The target is a YdhG-like domain-containing protein from Mucilaginibacter.

Target sequence: MSAKKVKFETVDEYISAFPQTIRETLEKVRHTIQKTAPDALETISYQIPAFTYGRVMLYFAAYKNHYSLTIPHPGKVLETFKDELSVYDISKSTIRFPIDHPFPFDLLASISRFRMEECREK

Starting binder sequence: GNKTFKELLTPEQYKQVSDFIEKHDGLDIDELEFTDEEFRQAIEEMKAKYPDAKVFDEVLKKQ

Computed backbone of the complex, before any changes:
């Protein structure tokens, strides 16, 4: 019988619950956001990782077949990056990145920088 | 396995929670997946964040 963590309190705890290859990608996602949004605070919200600056910048998560990046409204991330995002499945404010494809860290860095500036200005 | 808000709530509760969280957090809850305990923790967080909203109390009482 495996015991699953009942409540995640830190991003380290969240990431530790996944297999190694998923953990490595999640750590790179985390570090990319930390580097491009150094003033944002890292936390767990609704049991998934989030970064905040006055309001939530973004959430990220891993699921069975995809990673999710969620950019709460209001904001212009989806509009601004629509060409770069055209290859991904988007549901309202969530972008899904298939696990079986390389994760686009350079795009994430651009999105994170843009979103950090949105949160700083408003 | 894990379940979504749609699977864990009645249609009426789902609409109320979804509309409220989208309006106040800007967040689409359809992408979140939970064990039963993670779901409870997420609702408790919503209740703590929005103590005047009664929908979260009602969700917790019917569990």
């Amino acid at each position: 019988m495996s015991a699953k963590k009942v409540k995640f309190e830190t991003v380290d705890e969240y990431i530790s619950a996944f297999p190694q290859t998923i953990r490595e990608t999640l750590e790179k996602v985390r570090h990319t956001i930390q580097k491009t949004a150094p003033d944002a605070l890292e936390t767990i919200s609704y049991q998934i990782p989030a970064f905040t600056y006055g309001r939530v910048m973004l959430y990220f998560a891993a699921y069975k077949n995809h990673y999710s990046l969620t950019i709460p409204h209001p904001g212009k991330v989806l509009e601004t990056f629509k060409d770069e995002l055209s290859v991904y499945d988007i549901s309202k404010s969530t972008i899904r990145f298939p696990i079986d494809h390389p994760f686009p860290f350079d795009l994430l860095a651009s999105i994170s920088r843009f979103r950090m500036e949105e949160c700083r200005e408003k | 396995g894990n379940k979504t808000f749609k699977e864990l709530l009645t249609p009426e509760q789902y609409k109320q929670v979804s509309d409220f969280i989208e309006k106040h957090d800007g967040l689409d809850i359809d992408e979140l997946e939970f064990t039963d305990e993670e779901f409870r923790q997420a609702i408790e967080e919503m209740k703590a964040k929005y103590p005047d909203a009664k929908v979260f109390d009602e969700v917790l009482k019917k569990q």

Every structure and effect below was computed, not measured: each reported effect rests on how a structure prediction model scored the interface.

The first mutant carried two changes, E22->V in helix 1 and L27->Y in the loop that follows. In the starting binder, E22 lay against the target's H73, bonded to it through its own backbone, and formed a salt bridge with the target's K92. L27 sat against the target's Y46 and Y59. Predicted binding was far weaker, so the starting binder remained the current lead. The model settled on no trustworthy arrangement for this mutant, so its contacts can't explain the drop.

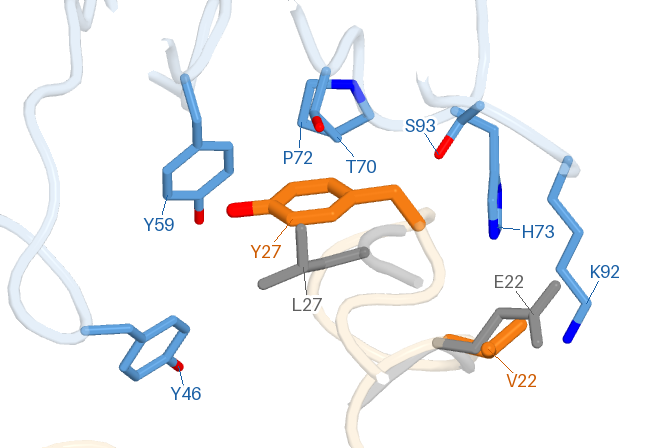
The changes L27->Y and E22->V, with old side chains in gray, new ones in orange and the target's Y46, Y59, H73 and K92 among the residues in blue. Here and below, any dashes link polar atoms that lie close in one sampled model; only those that persist from model to model count as bonds in the text.

The next mutant combined L32->Y, in the loop, with E37->D, in helix 2. L32 had rested on the target's I48, and E37 on its V6. In silico, the mutant greatly underperformed the current lead, which was kept. Y32 still met I48, but D37 lost its hold on V6, probably because aspartate is one carbon shorter than glutamate. The two changes came together, so neither can be blamed alone.

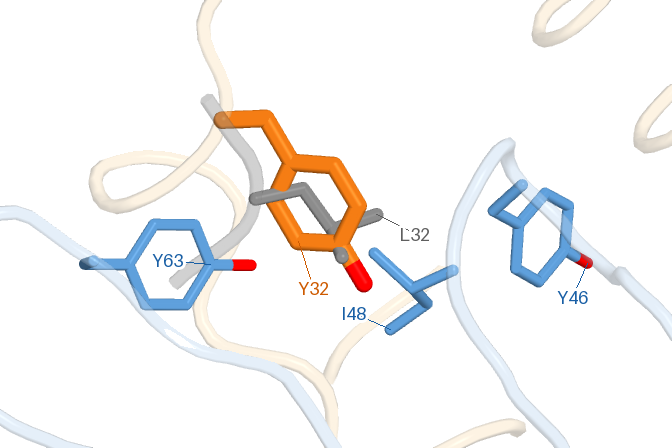
The change L32->Y beside the target's Y46, I48 and Y63.

Another mutant of the same lead paired D28->Q, in the loop, with M46->F, in helix 2. D28 had sat against the target's K92, and M46 against its Y46. Predicted binding was greatly reduced, and the lead did not change. Again the model gave no dependable pose. Glutamine lacks the negative charge that aspartate offers a lysine, which may have mattered, but the contacts can't confirm it.

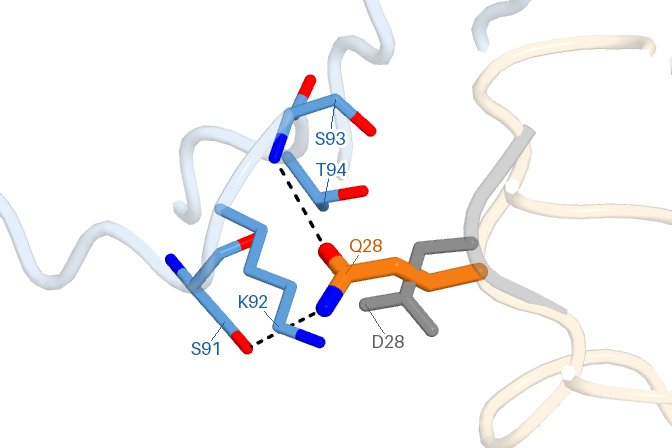
The change D28->Q near the target's S91, K92, S93 and T94.

T35->D and E38->W came next. T35, in the loop, had only grazed the target's K4, while E38, in helix 2, had lain on its Q47. Predicted binding was weaker, though not drastically so, and the current lead stayed in place. W38 covered more of the target, touching V6, F8 and Q47, while D35 made no lasting contact. Elsewhere, the binder's E31 lost its salt bridge with the target's R96, a plausible cost of the new arrangement.

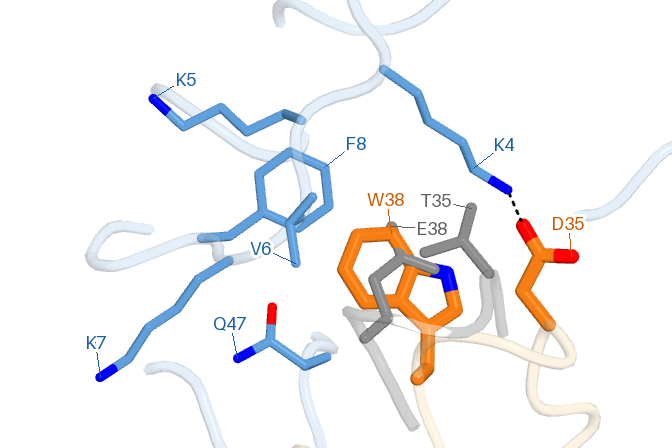
The changes E38->W and T35->D, with the target's K4, K5, V6, K7, F8 and Q47.

Two neighboring loop positions changed in the following mutant: L32->F and F34->L. L32 had packed against the target's I48, and F34 had lightly brushed Y46 and Q47. This mutant outperformed the current lead in silico and became the new lead. F32 now reached Y46 and Y59 as well as I48, while L34 stayed at the edge of Y46. The larger aromatic ring at 32 probably covered more of this greasy patch, though the pair was tested only together.

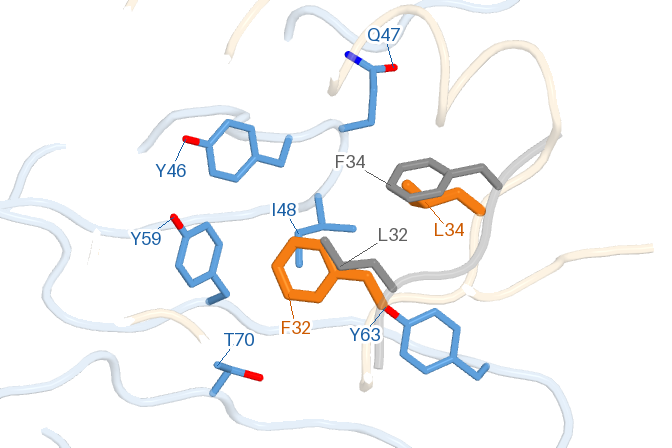
The changes L32->F and F34->L among the target's Y46, Q47, I48, Y59, Y63 and T70.

From that lead, a mutant took G26->W, in the loop, and Q41->D, in helix 2. G26 had shared a backbone-to-backbone hydrogen bond with the target's H73, and Q41 had lain along K7 and Q47. Predicted binding was far weaker, and the changes were dropped. W26 sat on P72 and H73 but without the backbone bond, and D41 scarcely met K7 and Q47. Aspartate's shorter side chain likely explains the looser contact at 41.

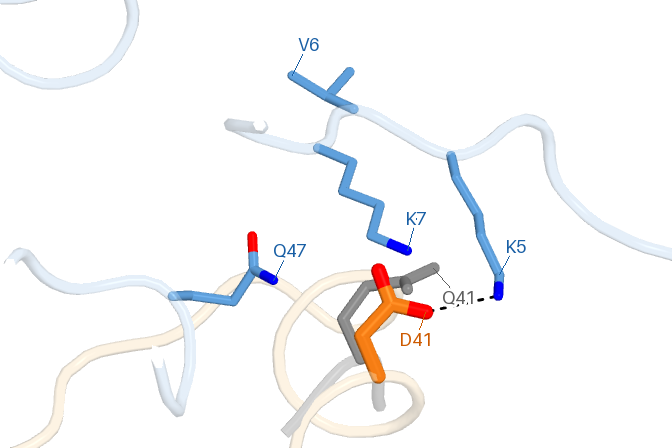
The change Q41->D near the target's K5, V6, K7 and Q47.

Position 41 changed again in the next mutant, this time as Q41->F, together with Y50->P near the binder's end. Q41 still touched the target's K7 and Q47 in the lead, and Y50 just skimmed its Y46. The mutant underperformed by a wide margin in silico, leaving the lead as it was. F41 kept both old contacts and added V6, while P50 touched nothing steadily. The salt bridges from E22 to K92 and from E31 to R96 were gone, and losing those charge pairs may have outweighed the added contact.

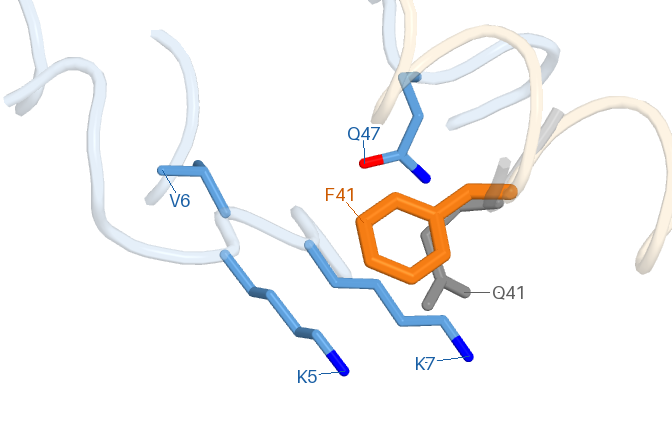
The change Q41->F with the target's K5, V6, K7 and Q47.

The mutant after that held E45->V, in helix 2, and Y50->I. E45 had bonded through its side chain to the target's S45 and to the backbone of Y46, while packing on both residues; Y50 had barely met Y46. Predicted binding was greatly reduced, and the current lead was retained. V45 still leaned on Y46, but valine's side chain can't form hydrogen bonds, a likely part of the loss. The whole pose also shifted, so the damage can't be pinned on one residue.

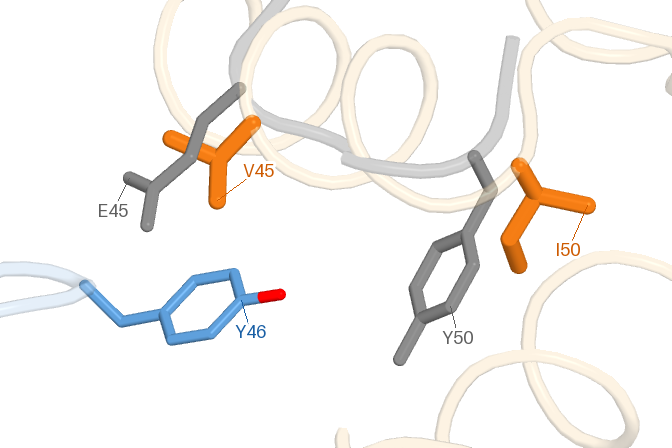
The changes E45->V and Y50->I near the target's Y46, with the old binder laid onto the new pose.

E31->I, in the loop, was then joined with E45->Q. E31 had packed on the target's T94 and formed a salt bridge with R96; E45 had the same contacts with S45 and Y46 as before. Predicted binding came out far weaker, and neither change was kept. I31 stayed on T94 but, being uncharged, could not pair with R96, which is a likely cost. Q45 held only its bond to the backbone of Y46.

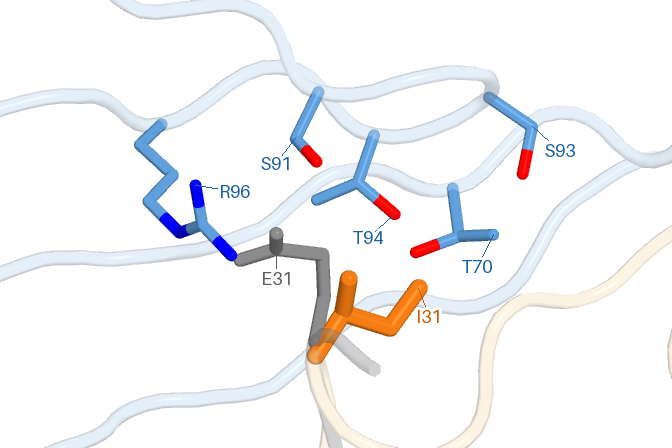
The change E31->I with the target's T70, S91, S93, T94 and R96.

L27->Y returned, now in the improved lead and beside E37->L. L27 had rested on the target's Y46 and Y59, and E37 on V6. The mutant fell far short of the lead in silico, so the lead stood. Y27 touched I48, Y59 and T70 and bonded to Y63, and L37 remained on V6. On paper these contacts look at least as rich as the old ones, so they don't explain the result.

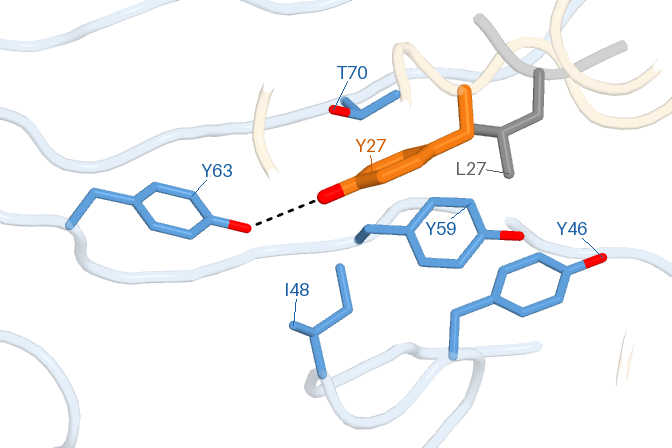
The change L27->Y among the target's Y46, I48, Y59, Y63 and T70.

Two adjacent helix 2 residues changed next: E37->Y and E38->Q. E37 had met the target's V6, and E38 its Q47. Predicted binding was improved, and this mutant became the current lead. Y37 spread over K5, V6 and K7, while Q38 bonded through its side chain to the backbone of V6 and packed on F8 and Q47. Tyrosine's large ring probably helped cover this stretch, but the two changes weren't separated.

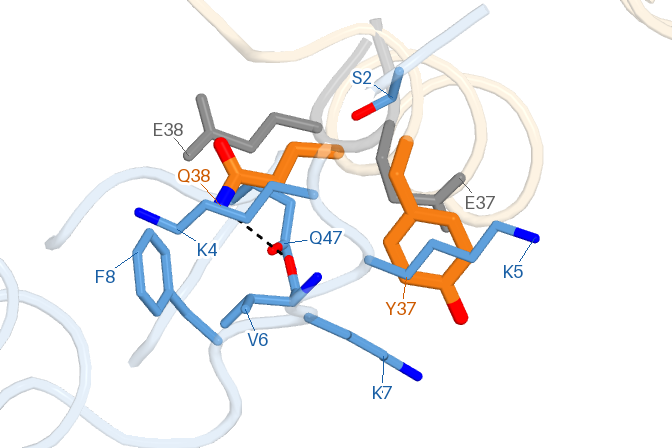
The changes E37->Y and E38->Q near the target's S2, K4, K5, V6, K7, F8 and Q47.

On the new lead, a mutant combined L34->E, in the loop, with D36->Y, at the start of helix 2. L34 now packed against the target's I48, whereas D36 had no steady contact. Predicted binding was far weaker, and the lead was unchanged. E34 bonded to Y63 but left I48, and Y36 still touched nothing. A charged side chain is a poor match for greasy I48, which may have contributed.

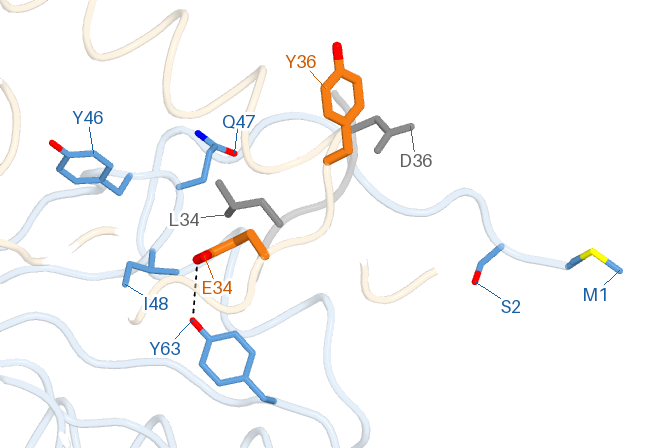
The changes L34->E and D36->Y with the target's M1, S2, Y46, Q47, I48 and Y63.

G26->I and Y50->H followed. G26 held its backbone pairing with the target's H73, and Y50 again only grazed Y46. In silico, the mutant underperformed badly, so the current lead was kept. I26 moved onto Y46 and the pairing with H73 disappeared, while H50 made no lasting contact. The added bulk at 26 may have disturbed the close backbone approach that glycine allowed.

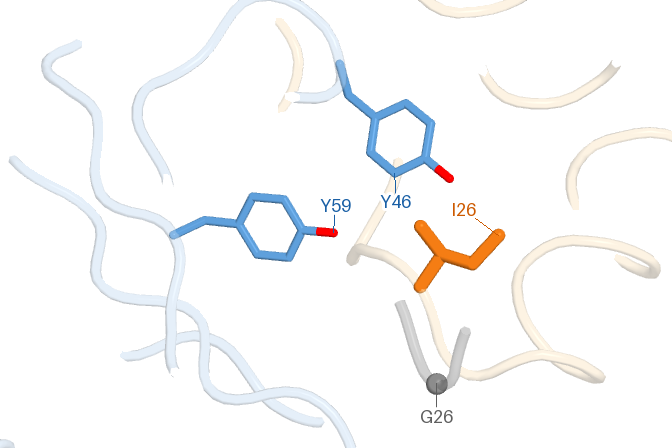
The change G26->I near the target's Y46 and Y59, with the old binder laid onto the new pose.

The next mutant shortened two helix 2 side chains, Q38->S and Q41->D. Q38 had bonded to the backbone of the target's V6 and packed on F8 and Q47; Q41 had lain on K7 and Q47. Predicted binding dropped sharply, and both changes were discarded. Neither new residue kept a steady contact, and the pose shifted. Their reduced reach is a reasonable explanation, though the test doesn't show which mattered more.

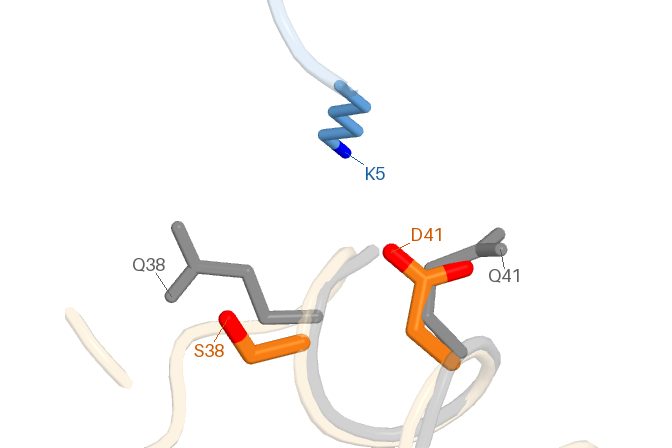
The changes Q41->D and Q38->S near the target's K5, with the old binder laid onto the new pose.

Next came F32->I with Y37->K. F32 had packed against the target's Y46, I48 and Y59, and Y37 against K5, V6 and K7. Predicted binding was greatly reduced, and the lead held. I32 met only I48, and K37 only V6. Isoleucine is smaller than phenylalanine and has no ring, so it probably left part of the patch uncovered.

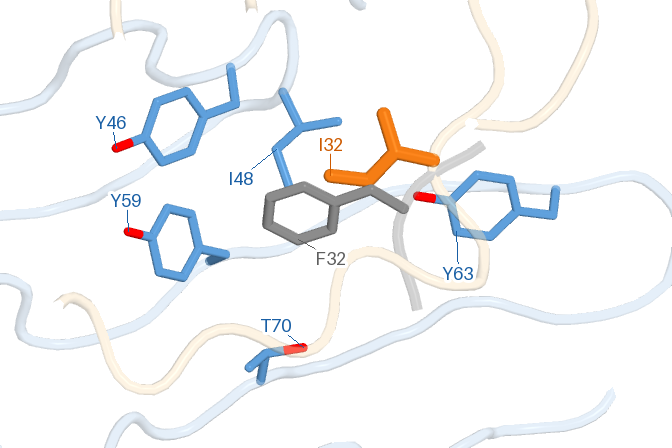
The change F32->I with the target's Y46, I48, Y59, Y63 and T70.

Position 22 came up again as E22->Y, alongside I29->F in the loop. In the current lead, E22 formed a salt bridge with the target's K92, and I29 had no steady contact. The mutant outperformed the lead in silico and replaced it. Y22 gave up the charge pair and lay on H73 instead, where two aromatic rings can suit each other. F29 still touched nothing steadily, so its share in the gain is unclear.

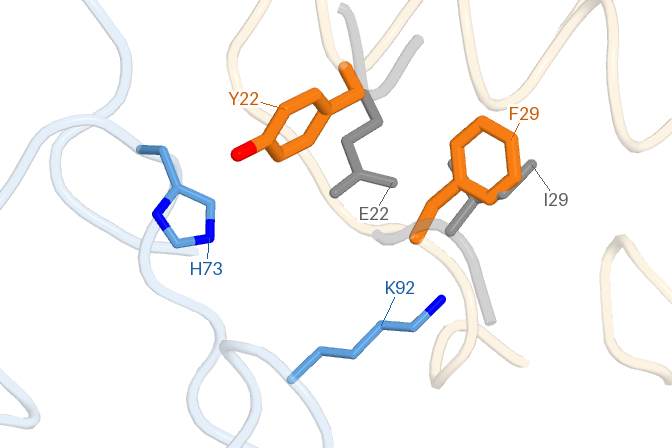
The changes E22->Y and I29->F near the target's H73 and K92.

Built on that lead, another mutant carried F32->Y and Y37->R. F32 now packed on the target's I48, Y59 and T70, and Y37 on K5, V6 and K7. Predicted binding was far weaker, and the lead was not replaced. Y32 retained only I48, and R37 only V6. Arginine's positive charge sits poorly beside K5 and K7, which may be part of the reason.

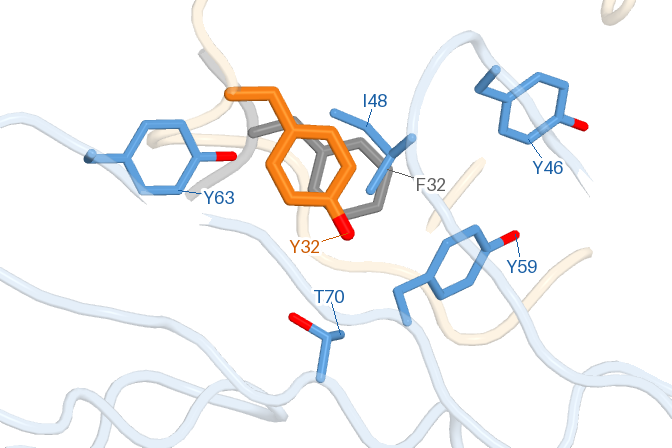
The change F32->Y with the target's Y46, I48, Y59, Y63 and T70.

F32->I was also tried with Q38->D. F32 had the same three contacts, and Q38 its side-chain bond to the backbone of V6 plus packing on F8 and Q47. The mutant greatly underperformed in silico, and the current lead remained. I32 touched only Y46, and D38 lost all steady contact. As before, the smaller side chain at 32 probably covered too little, but the loss at 38 is mixed in.

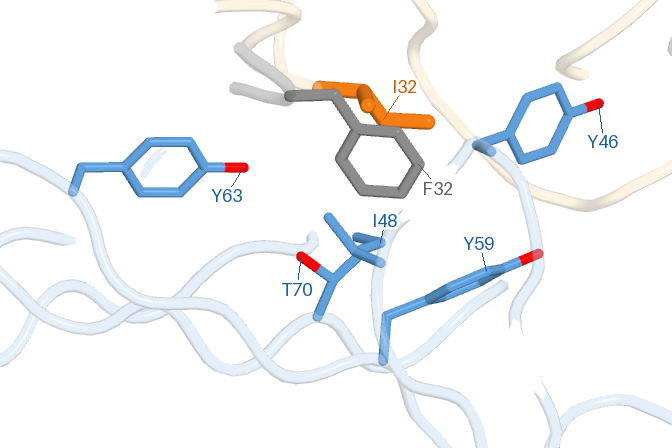
The change F32->I, shown with the target's Y46, I48, Y59, Y63 and T70.

The last mutant joined D28->E with E45->Y. D28 had bonded to the target's H73 and packed on K92; E45 had packed on S45 and Y46 and bonded to the backbone of Y46. Predicted binding was much reduced, so neither change was adopted. E28 gained contacts, including bonds to S93 and its backbone. Y45 bonded to S45 but lost the bond to the backbone of Y46, one possible cost.

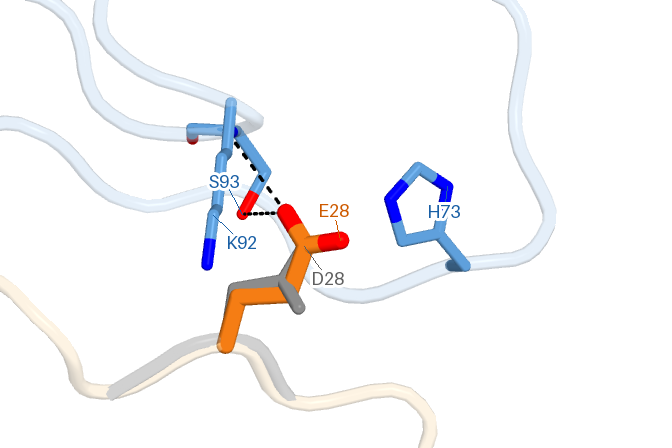
The change D28->E with the target's H73, K92 and S93.

The best design overall was therefore the mutant with E22->Y and I29->F, which also carried L32->F, F34->L, E37->Y and E38->Q. Its predicted binding was far stronger than the starting binder's.

Final binder sequence: GNKTFKELLTPEQYKQVSDFIYKHDGLDFDEFELTDYQFRQAIEEMKAKYPDAKVFDEVLKKQ

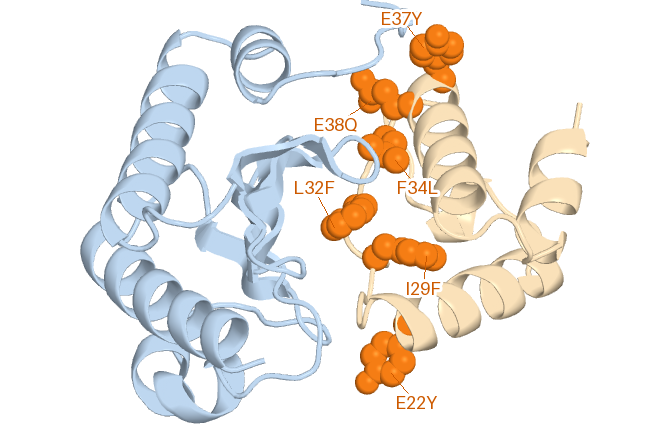
The whole final complex, with the target in pale blue, the binder in pale orange and the side chains that differ from the start as orange spheres.

For this target, the predictions favor a binder that fills the greasy patch around I48, Y59 and T70 with a phenylalanine at 32; isoleucine and tyrosine there did worse, always with a second change. Leucine suits 34, beside I48, and leucine at 27 was the better choice in both pairs that replaced it. Along the target's K5 to F8, a broad, uncharged tyrosine at 37 and a glutamine at 38 look best, with glutamine at 41 reaching K7 and Q47. Short side chains at 38 and 41 are best avoided, as are lysine and arginine at 37.

At the other edge, the predictions favor tyrosine at 22 against H73, glycine at 26 for its backbone pairing with H73, aspartate at 28 near K92, and glutamate at 31 to pair with R96. Glutamate at 45 is worth keeping for S45 and Y46, since all three replacements fared far worse. Extra contacts alone are no safe guide: several mutants gained them and still lost predicted binding. Because every mutant carried two changes, each of these preferences is a lead to test singly, not a settled rule.